An arginine on a helix, with a histidine one turn away and a second arginine close by, marks this site on a YCII-related domain protein from Planctomycetota. The binder is an antibody Fv, and all its structures and binding effects come from computation, not experiment.

Target: MQQIKIFKSVDTEIPQMEHQINRWMRKSGARVLSITGNLASNPSSGQGPMSSFAAGDIMVIVHYEIDAPQK

Starting binder: VH: QVQLQESGPGLVKPSETLSLTCSISGVSVDDYIQSWIRQSPGKGLEWIGYIYDSELIFYNPSLKSRLTISVDTSKNQFSLKITSVTAADTAVYYCASSDPDSTRGFEYWGQGTPVTVSS VL: EIVLTQSPATLSVSPGGRASLSCRASQSISNRLSWYQQKPGQAPRLVIYGASNRATDISPRFSGSRSGTDFNLTISRMQSGDFAVYFCQQKADGIYTFGQGTKLEIK

The two are predicted to dock like this:
């Protein structure tokens, strides 16, 4: 079964974000297929095109596979 | 519903160790960032330190040499020790939790426990 | 070290009135500022995070805004429960700092 997990953090807290993602991988039993990351830049003083993203925000998307319960 | 509660002695003698425990229900102690914060009339709110996942620890640099924060996952508790206390450590002590997935600040607080440093 | 400076120290407002509280950061912190309300004998309560987002169960009478390193908390139609001390707070590089507070009192 393929799923995604989304992590959101900020550029000043990378050690916390790394720890959070690594903890999730240990506990979930997920087999990671791909990881995509974005860092929001500061759009000129106004609201950015993706209103939930502020300057310095980081989003990491983990695409993963997990085994179903034993068949 | 996440709930936190501080416990520990309300009176500590100078030069001794202040020791407090926070009990957590509604979430595993390892799932959130667990912080200690204190409040005194002279200094307002002062963040002391945090622990996340029993492993990632940050301390307020001004207190760091005297601090230990630890977790007992079997009891779903985390603890604070401050060594060599003085009158400046007299405060109300709070435990508080924040979601690691966002910059939401401290969403959950204990009720606070007053600690006095006095002979 | 990031310092948060709140002003005024005390603000007097009539019931039903409007309050505006200020917090200034010593350097850029993006939108990563939270506001807390504290009533006597109680723990602080989160009211605003991310400069302008209301926390769970917070009245729309509370709004936050940012202009550069200047942040404001605005409370419309002041009710008796809104008279309290308000703190701003930020986090960077694993370290939290708080402003010294603004006392909002009845006029």
């Amino acid at each position: 079964m393929q799923q995604i997990k989304i992590f959101k953090s900020v550029d000043t807290e990378i050690p916390q974000m790394e720890h959070q993602i690594n903890r999730w991988m240990r506990k979930s039993g997920a087999r990671v297929l791909s990881i995509t990351g974005n860092l929001a830049s500061n759009p000129s003083s106004g609201q950015g095109p993706m209103s939930s993203f502020a300057a310095g925000d980081i989003m990491v998307i983990v695409h993963y596979e997990i085994d179903a319960p034993q068949k | 519903q996440v709930q936190l509660q501080e416990s520990g002695p309300g009176l500590v003698k100078p030069s001794e160790t202040l020791s407090l425990t926070c009990s957590i229900s509604g979430v595993s102690v390892d799932d959130y960032i667990q912080s200690w914060i204190r409040q005194s009339p002279g200094k307002g709110l002062e963040w002391i330190g945090y622990i996340y996942d029993s492993e990632l620890i940050f301390y307020n640099p001004s207190l760091k040499s005297r601090l230990t924060i630890s977790v007992d996952t079997s009891k779903n508790q985390f603890s604070l020790k401050i060594t060599s206390v003085t009158a400046a450590d007299t405060a109300v002590y709070y435990c508080a939790s924040s979601d690691p997935d966002s910059t939401r600040g401290f969403e959950y607080w204990g009720q606070g426990t007053p600690v006095t440093v006095s002979s | 070290e990031i310092v948060l400076t709140q002003s005024p120290a005390t603000l007097s407002v009539s019931p039903g009135g409007r309050a505006s509280l200020s917090c200034r950061a010593s350097q850029s912190i993006s939108n990563r500022l939270s506001w807390y309300q504290q009533k006597p004998g109680q723990a602080p309560r989160l009211v605003i995070y991310g400069a302008s987002n209301r926390a769970t169960d917070i009245s729309p009478r509370f709004s936050g805004s940012r202009s550069g390193t200047d942040f404001n908390l605005t409370i419309s139609r002041m009710q008796s429960g809104d008279f309290a001390v308000y703190f701003c707070q930020q986090k960077a590089d694993g370290i939290y700092t708080f402003g010294q507070g603004t006392k909002l009192e009845i006029k």

Binder residues carry HC (heavy chain) or LC (light chain) and are numbered sequentially along each chain; unlabelled residues are the target's. The HC meets the helix at Gln16, His19, Gln20, Arg23 and Arg26, while the LC reaches the loops at Asp11 to Glu13 and around Ala55. Each step modifies the parent sequence, the best design so far.

Step 1 changes HC tyrosine 50 to serine, glutamate 55 to histidine, leucine 56 to threonine and aspartate 101 to tyrosine. The predicted effect is strongly unfavorable. In the parent, HC Glu55 and Leu56 rest against His19, and HC Asp101 hydrogen-bonds to Gln20. The variant cannot be placed reliably, so any explanation is inference, but shortening the leucine may uncover the helix.

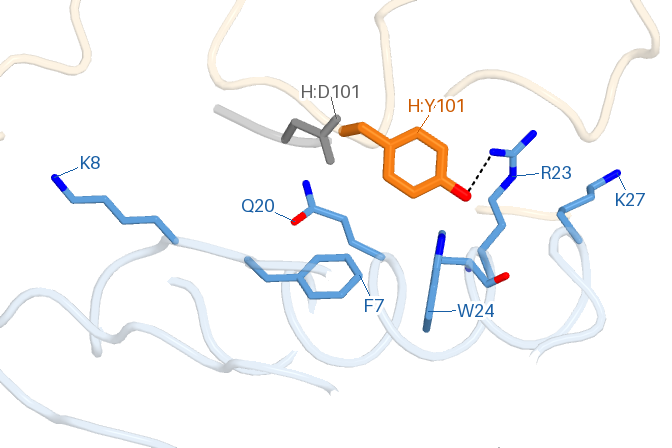
HC aspartate 101 to tyrosine near Gln20 and Arg23, with the old side chain gray, the new orange and the target blue. In every panel, a dashed line is a polar contact in that particular model; the text goes by what most predictions agree on, which may be fewer bonds.

Step 2 changes HC aspartate 30 to asparagine, aspartate 31 to glutamate and tyrosine 50 to aspartate. Predicted binding trails that of the parent. HC Asp31 forms a salt bridge with Arg23, while the other two only graze the helix. Glutamate keeps that charge, yet the variant's position is uncertain and the cause unresolved.

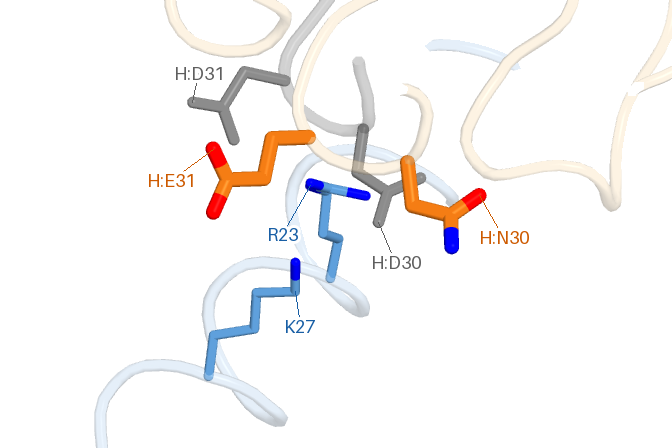
HC aspartate 30 to asparagine and aspartate 31 to glutamate, with Arg23 and Lys27.

Step 3 changes HC isoleucine 33 to glutamine, plus LC asparagine 53 to glutamate, lysine 91 to serine and aspartate 93 to tyrosine. The binder is predicted to bind less tightly. No dependable complex emerges. Serine cannot reproduce LC Lys91's salt bridge to Glu13, and glutamine makes the hydrophobic contact against Gln16 polar; either could contribute.

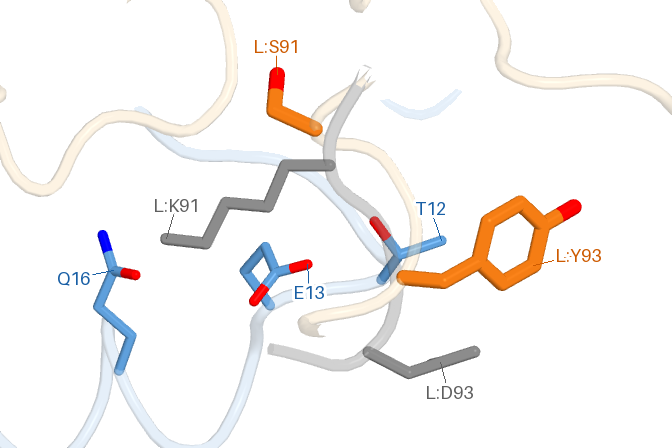
LC aspartate 93 to tyrosine and lysine 91 to serine, overlaid on the earlier pose near Thr12, Glu13 and Gln16.

Step 4 changes HC aspartate 31 to serine and leucine 56 to asparagine, plus LC serine 30 to aspartate. Engineered into the parent, these replacements greatly loosen predicted binding. The binding mode is unclear. Likely costs include the leucine's nonpolar cover over Gln16 and His19, and LC Ser30's hydrogen bond to the Ala55 backbone.

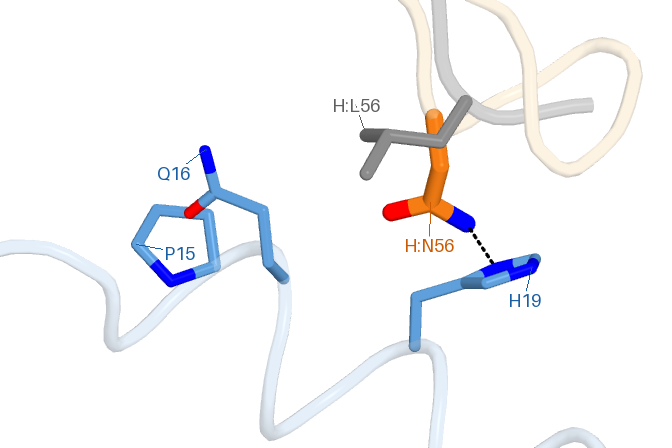
HC leucine 56 to asparagine, with Pro15, Gln16 and His19.

Step 5 changes HC aspartate 53 to glutamate and threonine 103 to asparagine, plus LC serine 30 to arginine and glycine 94 to alanine. Under these replacements, predicted binding is much worse. HC Asp53 hydrogen-bonds to His19 and pairs with both Arg23 and Arg26. An extra methylene might misalign that network, though an unsettled pose and three accompanying replacements leave this open.

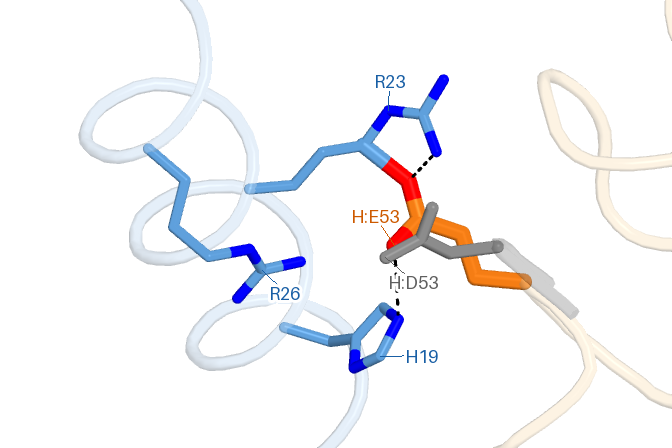
HC aspartate 53 to glutamate, with His19, Arg23 and Arg26.

Step 6 changes HC proline 100 to asparagine, plus LC arginine 32 to asparagine, lysine 91 to histidine and glycine 94 to histidine. The computed effect is highly unfavorable. LC Arg32 pairs with Asp11 and hydrogen-bonds to the Ala55 and Gly56 backbone, while LC Lys91 pairs with Glu13. Removing both positive charges from this acidic patch may explain why no clear pose remains.

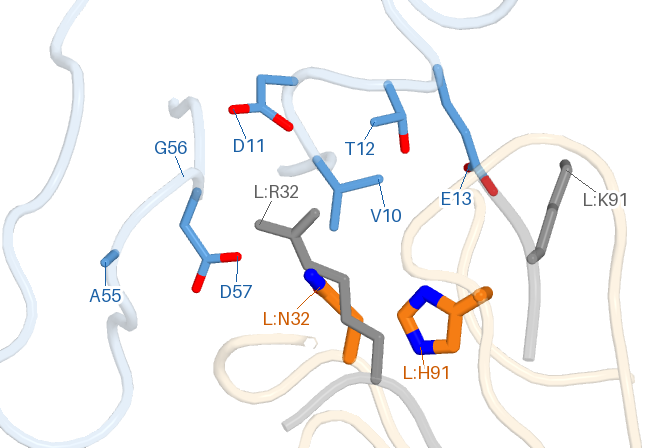
LC arginine 32 to asparagine and lysine 91 to histidine, with Asp11, Glu13, Ala55 and Gly56.

Step 7 changes HC aspartate 31 to threonine, tyrosine 52 to phenylalanine and serine 102 to asparagine. Modelled binding falls below the parent's. Threonine cannot keep the Arg23 salt bridge, whereas phenylalanine retains the ring that lies against His19 and Gln20. With no trustworthy placement, the contributions cannot be separated.

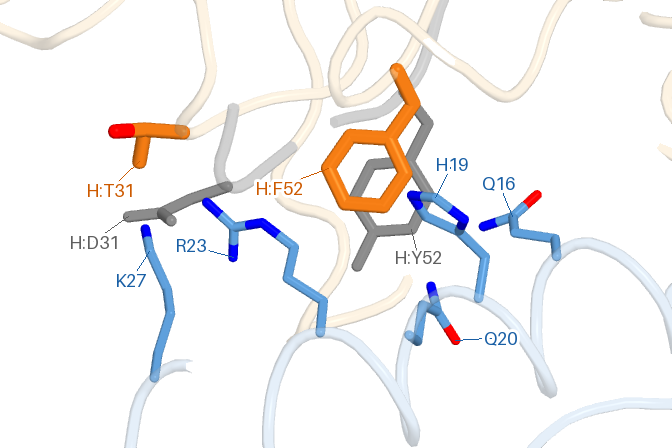
HC tyrosine 52 to phenylalanine and aspartate 31 to threonine, with His19, Gln20 and Arg23.

Step 8 changes HC isoleucine 33 to valine and serine 102 to alanine, plus LC aspartate 93 to tyrosine. The binder is predicted to bind more tightly. HC Val33 still touches Gln16, and HC Ala102 now meets Glu13, where serine only brushed Lys8. LC Tyr93 keeps the backbone hydrogen bonds to Thr12 and Glu13 and adds contact with Thr12; removing a negative charge near Glu13 may also help. HC Asp101 loses its bond to Gln20. The same tyrosine appeared in step 3, so context matters. This variant becomes the parent sequence.

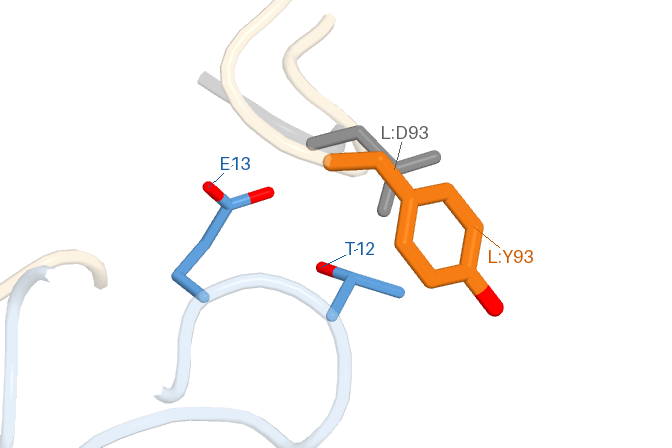
LC aspartate 93 to tyrosine, with Thr12 and Glu13.

Step 9 changes HC aspartate 31 to methionine, tyrosine 52 to phenylalanine and phenylalanine 58 to isoleucine, plus LC tyrosine 96 to threonine. Introduced into the parent, they tighten predicted binding. HC Met31 lies against Arg23, whose salt bridge passes to HC Asp30 as HC Asp53 exchanges its own for a hydrogen bond to His19. HC Phe52 keeps the ring contacts, and the other two positions make no steady contact. Arginine's partly hydrocarbon side chain plausibly suits methionine when a neighbor supplies the charge. All four replacements carry forward.

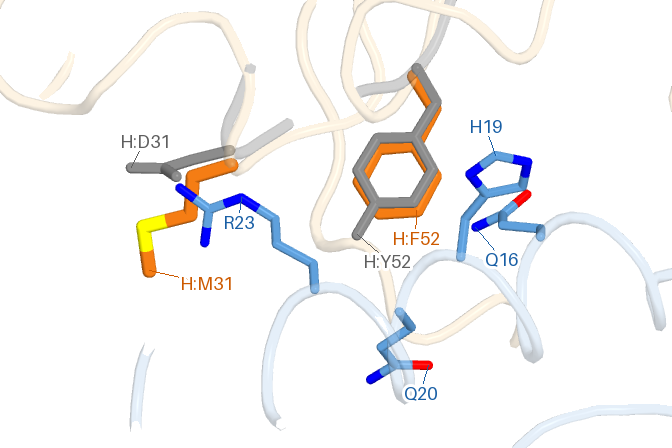
HC tyrosine 52 to phenylalanine and aspartate 31 to methionine, with Gln16, His19, Gln20 and Arg23.

Step 10 changes HC methionine 31 to glutamate, phenylalanine 52 to asparagine and aspartate 101 to alanine, plus LC alanine 92 to histidine. Predicted binding is far poorer. The pose is undetermined, but asparagine probably cannot span Gln16, His19 and Gln20 as the ring does, and histidine may crowd Thr12.

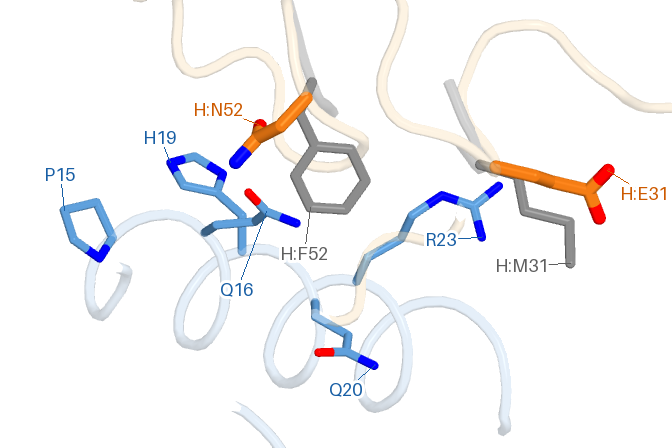
HC phenylalanine 52 to asparagine and methionine 31 to glutamate, overlaid on the earlier pose near His19, Gln20 and Arg23.

Step 11 changes HC phenylalanine 52 to tyrosine and aspartate 53 to isoleucine, plus LC serine 30 to arginine. The prediction is strongly unfavorable. The binder shifts: HC Tyr52 leaves His19 and Gln20 and hydrogen-bonds to Glu13, HC Ile53 touches Arg23 but gives up His19 and Arg26, and LC Arg30 loses the Ala55 hydrogen bond. New salt bridges from HC Glu55 and LC Lys91 apparently do not compensate.

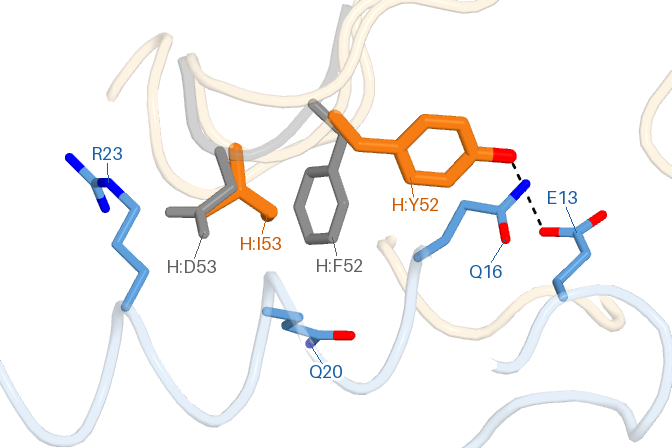
HC aspartate 53 to isoleucine and phenylalanine 52 to tyrosine, with the old binder overlaid on the new pose near Glu13, Gln16 and Arg23.

Step 12 changes HC valine 33 to threonine, phenylalanine 52 to proline and aspartate 101 to alanine, plus LC tyrosine 93 to lysine. Computed binding lags far behind the parent's. HC Asp101 only skims the target, so losing the rings against the helix and Thr12 seems the likelier cause, though the variant has no reliable pose.

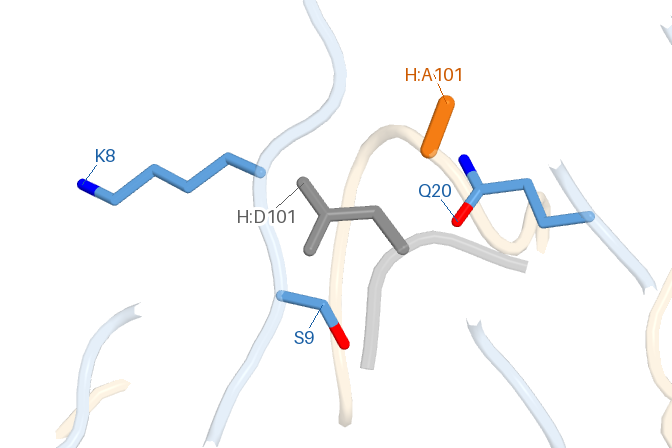
HC aspartate 101 to alanine, overlaid on the earlier pose near Lys8, Ser9 and Gln20.

Step 13 changes HC aspartate 30 to leucine, plus LC tyrosine 93 to phenylalanine and glycine 94 to leucine. The binder is expected to bind much less tightly. Its placement is doubtful. HC Leu30 cannot form the Arg23 salt bridge, and replacing glycine may distort the backbone that bonds to Glu13.

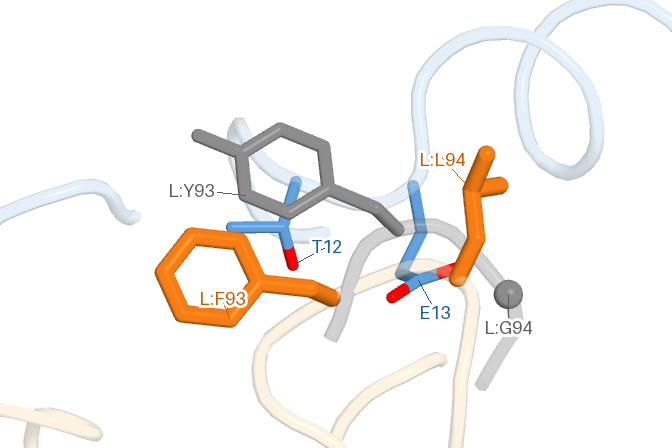
LC tyrosine 93 to phenylalanine and glycine 94 to leucine, overlaid on the earlier pose near Thr12 and Glu13.

Step 14 changes HC valine 33 to alanine, aspartate 53 to tyrosine and proline 100 to tyrosine, plus LC arginine 32 to leucine. Built into the parent, they sharply weaken predicted binding. No convincing complex forms, perhaps because the charges facing Arg26, Asp11 and Asp57 disappear, along with the compact proline against Gln20.

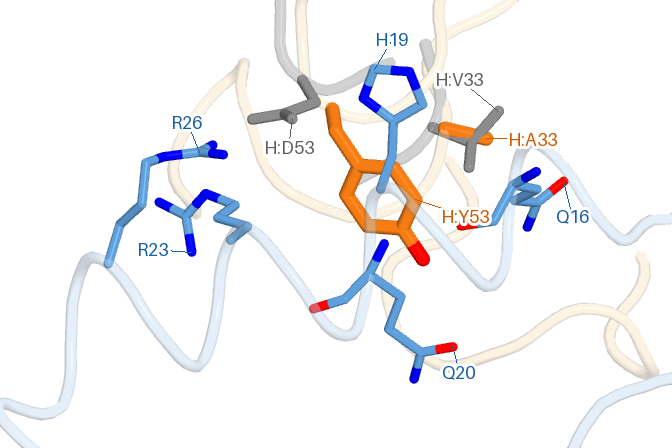
HC aspartate 53 to tyrosine and valine 33 to alanine, overlaid on the earlier pose near Gln16, His19 and Arg26.

Step 15 changes HC valine 33 to threonine and threonine 103 to asparagine, plus LC tyrosine 93 to phenylalanine. Under these replacements, modelled binding is much worse. The parent residues touch Gln16, Val10 (faintly) and Thr12, respectively. These contacts do not explain so large a loss, and the variant's pose is uncertain.

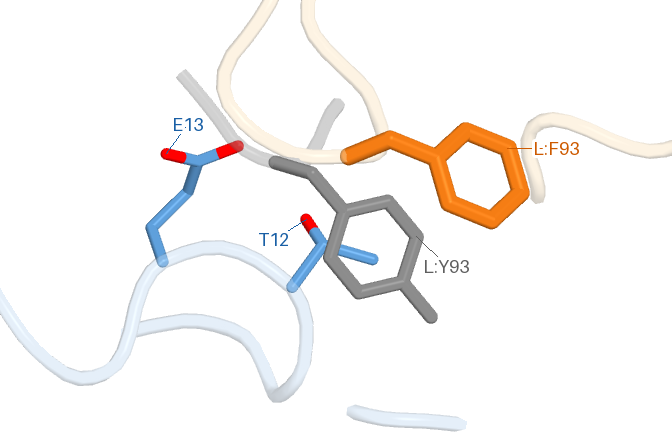
LC tyrosine 93 to phenylalanine, overlaid on the earlier pose near Thr12 and Glu13.

The best design combines steps 8 and 9. It is predicted to bind far better than the start, with moderate confidence in its interface.

Final binder: VH: QVQLQESGPGLVKPSETLSLTCSISGVSVDMYVQSWIRQSPGKGLEWIGYIFDSELIIYNPSLKSRLTISVDTSKNQFSLKITSVTAADTAVYYCASSDPDATRGFEYWGQGTPVTVSS VL: EIVLTQSPATLSVSPGGRASLSCRASQSISNRLSWYQQKPGQAPRLVIYGASNRATDISPRFSGSRSGTDFNLTISRMQSGDFAVYFCQQKAYGITTFGQGTKLEIK

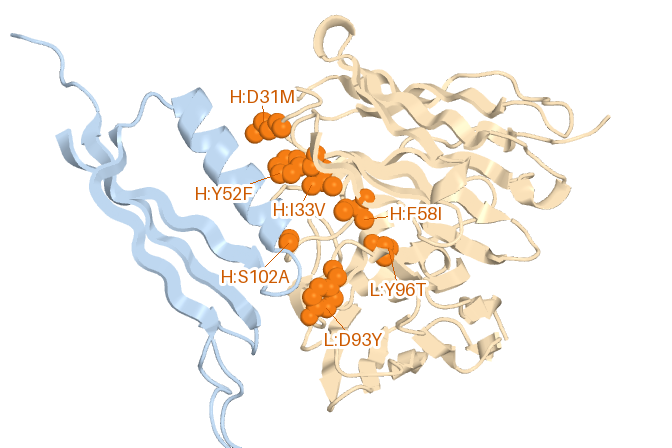
The final complex, with the target pale blue, the binder pale orange and side chains that differ from the start as orange spheres.

Along the helix, the predictions favor aspartates at HC 30 and 53 facing Arg23 and Arg26, an aromatic ring at HC 52, and nonpolar support from HC Met31, Val33, Leu56 and Pro100. At the loops, they favor positive LC Arg32 and Lys91 near the target's acids, small LC Ser30, Ala92 and Gly94, and LC Tyr93 against Thr12. Since every replacement is tested in company, these preferences remain provisional. The predictions argue against removing those charges, making the helix's nonpolar partners polar, or enlarging the small LC residues.